# Side chain by side chain: a minibinder against ParE

The target is the ParE toxin of the parDE type II toxin-antitoxin system from Bacteroidales.

Target sequence: MVLYSLQALDDFDDIFEGLLHWDKIELSVQFTQDYISELKKQCESIPSKLIHINTTYPDHKRFDEKVHRYRRNQNTIWYIIYDIDDNKNIYINKIISNHLTIEEQE

Starting minibinder: NFDIAEQLLRVLIRIARRDRLELEIIPDPDEGTVLYILTDADGRVVARFRNPLPRSLAESGADYIRVPAGANN

Backbone model:
């Protein structure tokens, strides 16, 4: 089971807000919802992993011990920072890109 | 888990507050959609679009909600 912290939910909302563009709002909403849906799919895939890799980057490690890396495109990598308990429940605590914003790729 | 239609509603309220926009929310339960309209202080429509109806709005039974510009932070 995958559980999301309040911080992780806030991260999803921040990403959503950062992707919206009013000049083509209907397309921007669809693009943004598809983008968030893909990130959610990446989080939901974590229980199926055979190996859970420890985060090594100090700024990420302060949030939790495990990382799932998702390369969205050539320029954008998402780091999903999580913990796993003895029952294989996944606790998503932070979602971080290699950029401050995600606007530069598309 | 979280619901993307609920997320959109939550984010629109947040953006409307941030940008001092009026948000109108017009559910269409028969179609299973909602119409969102954002209007600036000059009365210009900044955005007008439909999305799937969030469960929270469907359960409320509301057929029109207005979130005034500049209401609460």
């Amino acid at each position: 089971m995958v559980l999301y912290s309040l911080q992780a939910l806030d991260d999803f909302d921040d990403i959503f807000e950062g992707l919206l563009h009013w000049d083509k709002i209907e397309l921007s909403v669809q693009f943004t919802q598809d983008y968030i849906s893909e990130l959610k799919k990446q989080c939901e895939s974590i229980p199926s992993k055979l190996i859970h890799i420890n985060t090594t980057y100090p700024d990420h490690k302060r949030f939790d011990e495990k990382v799932h890396r998702y390369r969205r495109n050539q320029n954008t990598i998402w780091y999903i920072i999580y913990d796993i308990d003895d029952n294989k429940n996944i606790y998503i605590n932070k979602i971080i890109s290699n950029h401050l914003t995600i606007e530069e790729q598309e | 888990n979280f619901d993307i239609a609920e997320q959109l509603l939550r984010v629109l309220i947040r953006i409307a507050r941030r940008d001092r926009l009026e948000l109108e929310i017009i559910p269409d339960p028969d179609e299973g959609t909602v119409l969102y309209i954002l209007t600036d202080a000059d009365g210009r429509v900044v955005a007008r679009f439909r999305n799937p109806l969030p469960r929270s709005l469907a359960e409320s039974g509301a057929d029109y909600i207005r979130v005034p510009a500049g209401a609460n932070n």

Every structure and binding effect described here is computed rather than measured.

## The helix face and its flanks

The first design makes the substitution L8→I in the binder's first helix, and its predicted hold on the target is looser than that of the starting sequence. Leucine lies against the target's F16 and V29, while isoleucine keeps F16 but trades V29 for Q33. Branching closer to the backbone may fit this nonpolar patch less well. The binder's N1 gains a hydrogen bond to the backbone of target Y4, but the starting sequence remains the working design, the one that new substitutions are made on.

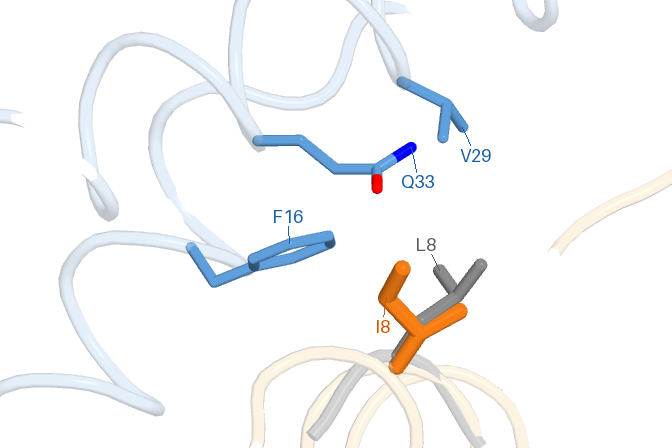
L8→I beside target F16, V29 and Q33, with the old side chain in gray, the new one in orange and target residues in blue. Here and below, any dashes link polar atoms that lie close in one sampled model; the description keeps to bonds found in a majority of the models.

With V11→L, a turn along the helix, predicted binding is greatly diminished. Valine nestles against the target's D13, F16 and E17, whereas the leucine variant cannot be placed on the target with confidence. The site may be too tight for a longer side chain.

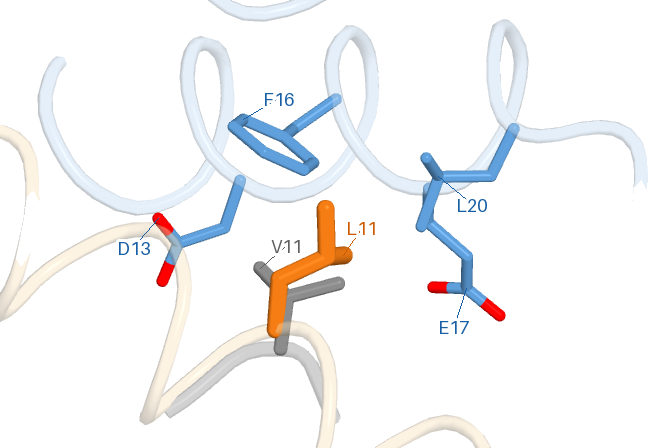
V11→L laid onto the earlier design's pose, with target D13, F16, E17 and L20.

The A47→G variant, altered in the binder's third strand, is expected to bind about equally well. Alanine's methyl group meets target W22 and I25. Glycine only grazes I25, and the binder's L12 also loses touch with W22, so these contacts seem to contribute little. The working design keeps alanine.

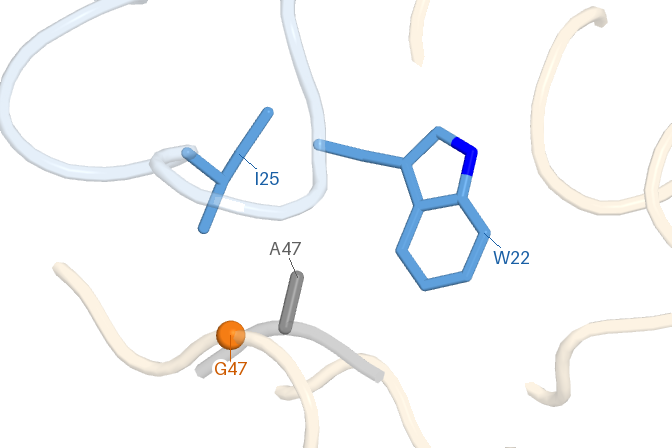
A47→G with target W22 and I25.

Judged against the working design, N1→R at the binder's N-terminus gives a modelled hold that is neither firmer nor looser. Asparagine merely brushes target V2, Y4 and E44, and arginine finds no lasting partner, perhaps because the chain end is mobile. Elsewhere, binder L21 comes against target W22. The substitution is not kept.

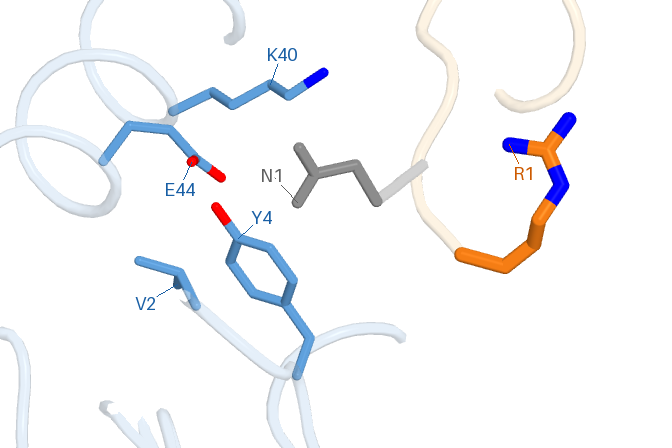
N1→R with target V2, Y4, K40 and E44.

## Around the target's W22 and the binder's N-terminal loop

D19→K/L38→F changes the binder's first helix and second strand, and predicted binding is enhanced. Aspartate hardly reaches target W22, but lysine rests against it, and phenylalanine takes over leucine's contact with the same ring. Lysine's long hydrocarbon stem and an aromatic ring are both plausible partners for tryptophan, though neither substitution can be credited alone.

Other contacts shift too: binder L21 gains W22 as L12 loses it, binder A47 leaves target I25, and binder N1 hydrogen-bonds to the backbone of target V2. Both substitutions enter the working design.

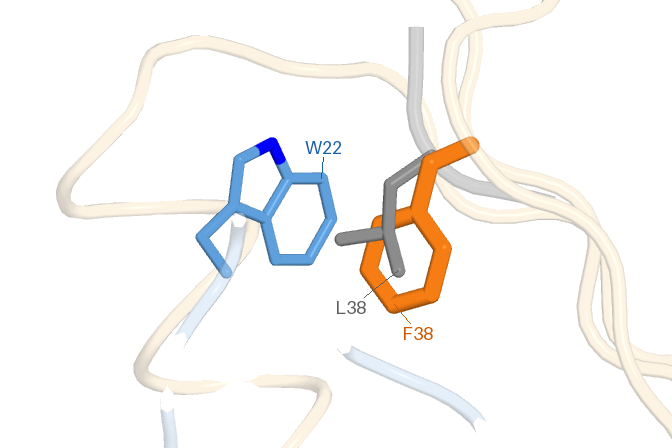
L38→F with target W22.

The F2→Y/L21→F variant, with both changes in binder loops, is expected to bind worse. Position 21 contacts target W22 with either side chain. The visible change is at position 2, where phenylalanine sits among target Y4, L9, F12, I36 and K40 and makes a backbone hydrogen bond to K40. Tyrosine only skims L9 and K40, while binder N1 loses target V2 and Y4, and binder I4 loses target S37. The added hydroxyl may be unwelcome in this largely nonpolar site, although L21→F could share the blame. Neither is kept.

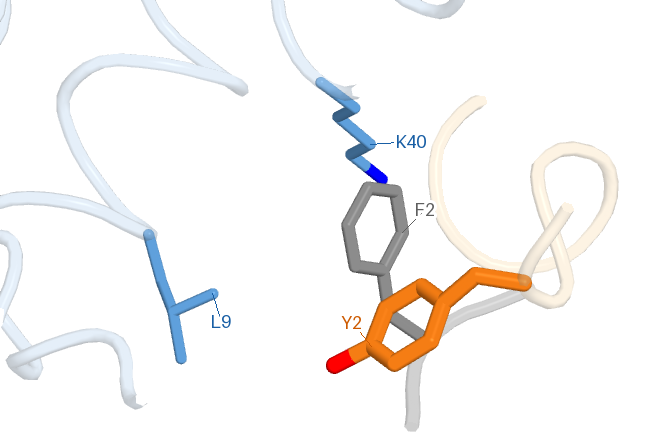
F2→Y with target L9 and K40, the old binder laid onto the new pose.

## The early helix and the third strand

Compared with the working design, Q7→V in the binder's first helix has a firmer predicted hold. Glutamine hydrogen-bonds to target D13 and the backbone of F12, and leans on F16. Valine gives up the hydrogen bonds and simply fits against D13 and F16. A polar group must shed water to bond at an interface, so a compact nonpolar side chain may be the better bargain.

Binder R14 also recovers its original salt bridge to target D13. Meanwhile, binder F2 loses target I36 and the hydrogen bond to K40, and binder I15 loses target E17. V7 is carried forward.

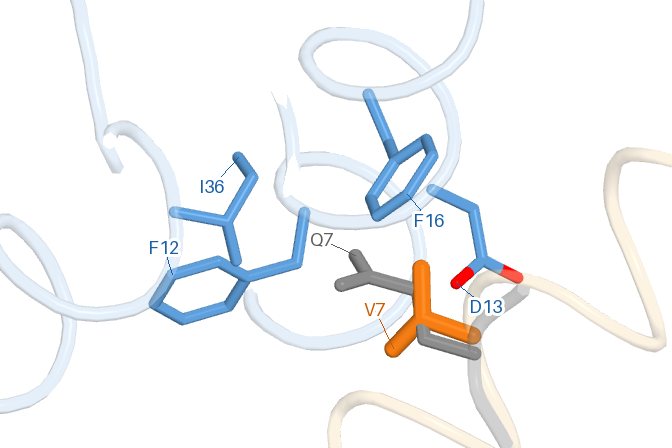
Q7→V with target F12, D13, F16 and I36.

With F49→N in the binder's third strand, computed binding is diminished. The phenyl ring spans target I25, E26 and V29, but asparagine reaches only V29. A small polar side chain probably leaves too much of this helical surface uncovered, and F49 stays.

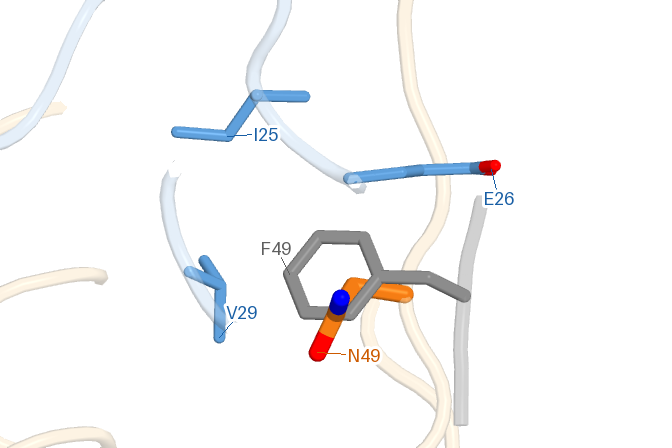
F49→N with target I25, E26 and V29.

The E6→D variant, changed early in the binder's first helix, is predicted to bind better. Neither side chain makes a persistent contact with the target, so the contacts do not explain the gain. D6 joins the working design.

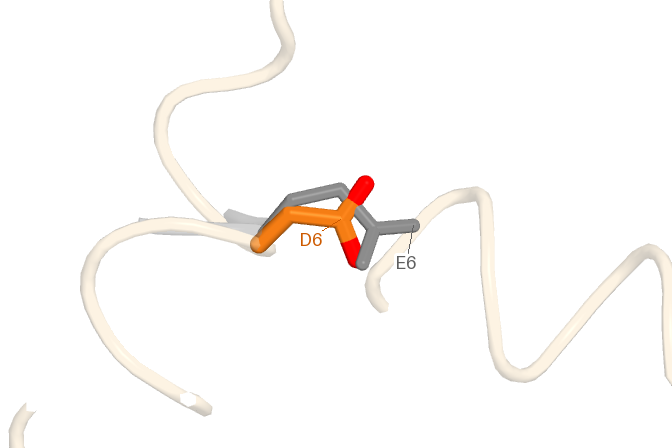
E6→D, with no target residue near enough to be drawn.

## Aromatic contacts and their polar neighbors

F2→T/R14→K alters the binder's N-terminal loop and first helix, and the modelled hold is looser than the working design's. Threonine keeps target Y4, F12 and K40 and adds hydrogen bonding to K40, but loses L9. Arginine forms salt bridges with target D13, D14 and E17, of which lysine retains only E17. Binder I4 also slips away from target S37 and K40. The cost could come from reduced nonpolar contact, from losing arginine's broad charged tip, or from both. The pair is dropped.

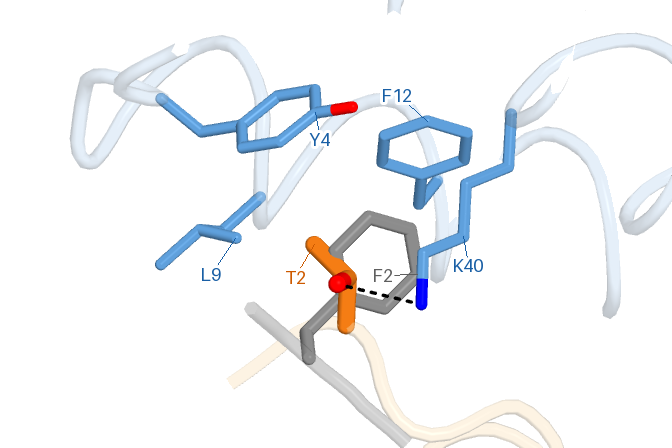
F2→T with target Y4, L9, F12 and K40.

Back on the third strand, F49→E diminishes predicted binding. Glutamate reaches target I25, E26 and V29 just as phenylalanine does, and adds a hydrogen bond to the backbone of E26, while binder N51 loses its hydrogen bond to target Q33. Taken with the asparagine result, this suggests that the patch favors a nonpolar partner and that reach alone is insufficient. The working design retains F49.

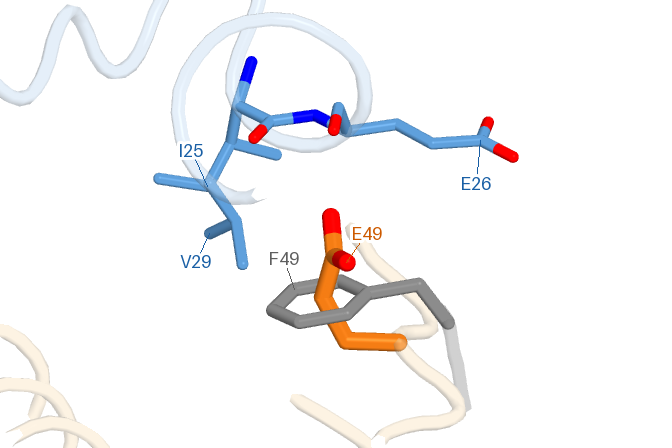
F49→E with target I25, E26 and V29.

The F2→S/N51→A variant, trimmed in the N-terminal loop and third strand, is expected to bind worse. Serine abandons phenylalanine's contacts with target Y4, L9, F12 and K40, and alanine cannot replace asparagine's hydrogen bond to target Q33. Target K40 gains a salt bridge from binder D3 but loses contact with binder I4. Either substitution could account for the decline, and neither is adopted.

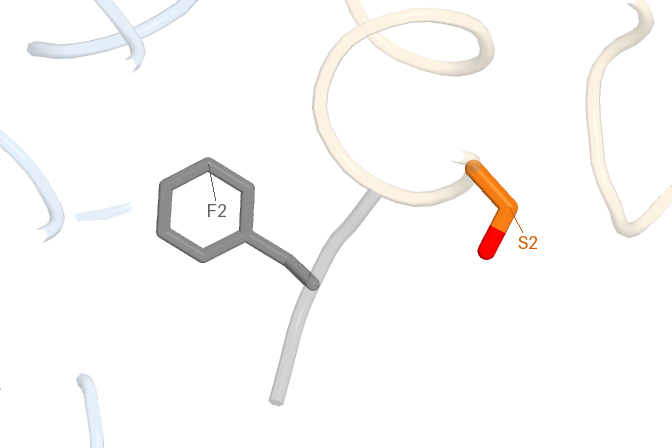
F2→S, the old binder laid onto the new pose, with no target residue near enough to be drawn.

R18→K/F38→D, in the binder's first helix and second strand, makes the predicted hold far looser. Lysine preserves arginine's salt bridge to target E17, but aspartate loses the ring's contact with target W22. Binder A47 also parts from W22, and binder I4 from target Q33. Putting a short, charged side chain into a nonpolar cluster looks the likelier cause, though the paired change cannot prove it. The working design is unchanged.

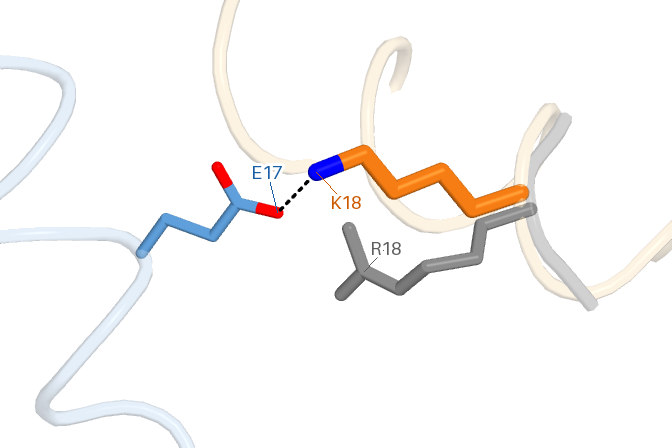
R18→K with target E17.

## The N-terminal loop and the start of the helix

With F2→I in the binder's N-terminal loop, computed binding is preserved. Isoleucine meets the same target residues as phenylalanine: Y4, L9, F12 and K40. The site therefore seems to need hydrophobic bulk more than an aromatic ring as such. With no clear gain, F2 stays.

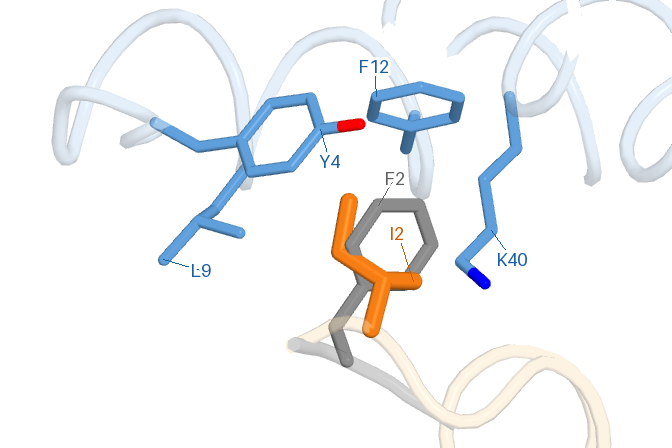
F2→I with target Y4, L9, F12 and K40.

The V7→Y variant, in the first helix, is predicted to bind far worse. Tyrosine keeps valine's contacts with target D13 and F16, adds F12 and hydrogen-bonds to the backbone of L9. However, the salt bridges from binder R10 to target D13 and from binder R14 to target D14 disappear. The large ring may win its own contacts by disturbing those of its neighbors. Valine is retained.

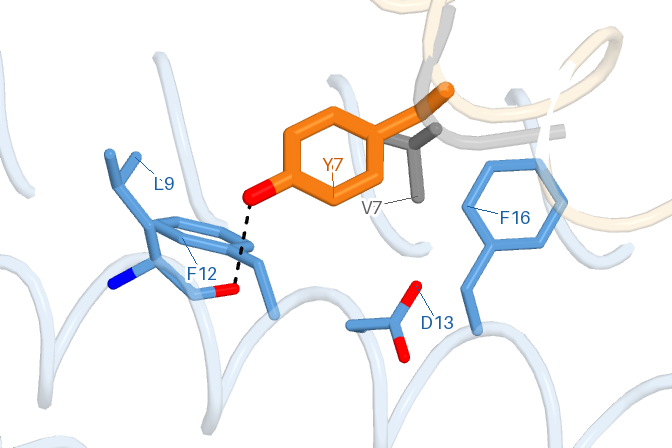
V7→Y with target L9, F12, D13 and F16.

Judged against the working design, I4→V near the start of the helix leaves the modelled hold neither firmer nor looser. Isoleucine touches target Q33, I36, S37 and K40, while the shorter valine keeps Q33 and I36. The extra reach appears dispensable, but removing it brings no clear benefit, so I4 stays.

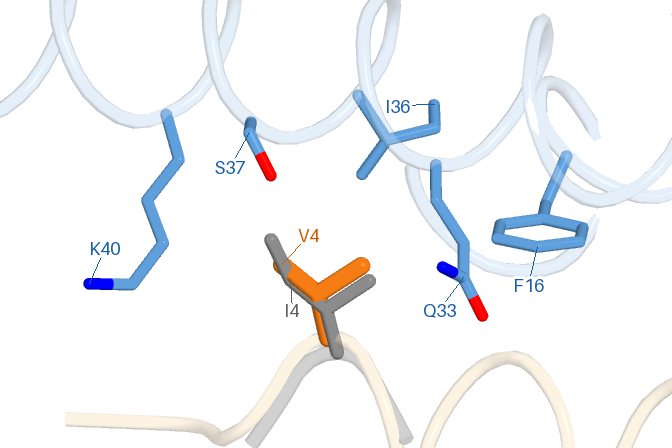
I4→V with target F16, Q33, I36, S37 and K40.

## The whole interface

The best design carries E6→D/Q7→V/D19→K/L38→F. It is predicted to bind far better than the starting sequence, and its interface is modelled with confidence.

Final sequence: NFDIADVLLRVLIRIARRKRLELEIIPDPDEGTVLYIFTDADGRVVARFRNPLPRSLAESGADYIRVPAGANN

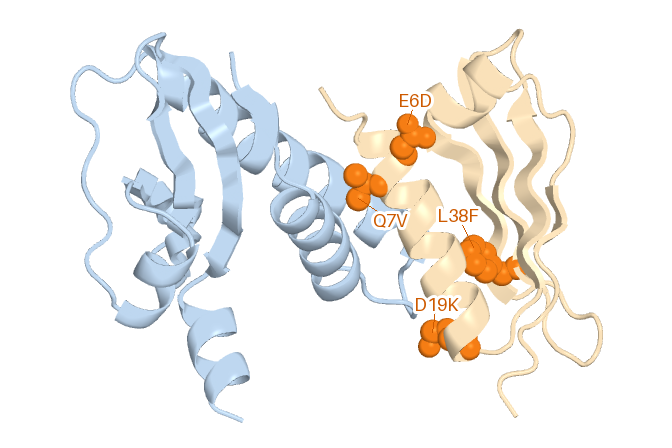
The final complex, with the target in pale blue, the binder in pale orange and the side chains that differ from the start as orange spheres.

Against ParE, the predictions favor a binder helix that pairs closely fitted nonpolar side chains with positive charge. Binder V7, L8 and V11 cover target F16, while binder R10, R14 and R18 engage the acidic stretch of target D13, D14 and E17. Shape appears to matter here: tyrosine at 7 and leucine at 11 are strongly disfavored, and even isoleucine at 8 carries a cost. Aspartate is preferred to glutamate at 6, for no reason visible in the contacts.

Around that helix, the predictions favor hydrophobic cover. Binder position 2 does well with phenylalanine or isoleucine, whereas tyrosine, threonine and serine each fare worse in designs that also carry another substitution. Position 4 accepts isoleucine or valine. Position 49 prefers phenylalanine to asparagine or glutamate against target I25 and V29, with binder N51 hydrogen-bonding to target Q33 nearby. Target W22 is best served by the binder's I15, K19, L21, F38 and A47 cluster, where aspartate at 38 is probably one to avoid. At positions 7 and 49 alike, a well-sized nonpolar side chain is favored over one that offers an extra hydrogen bond.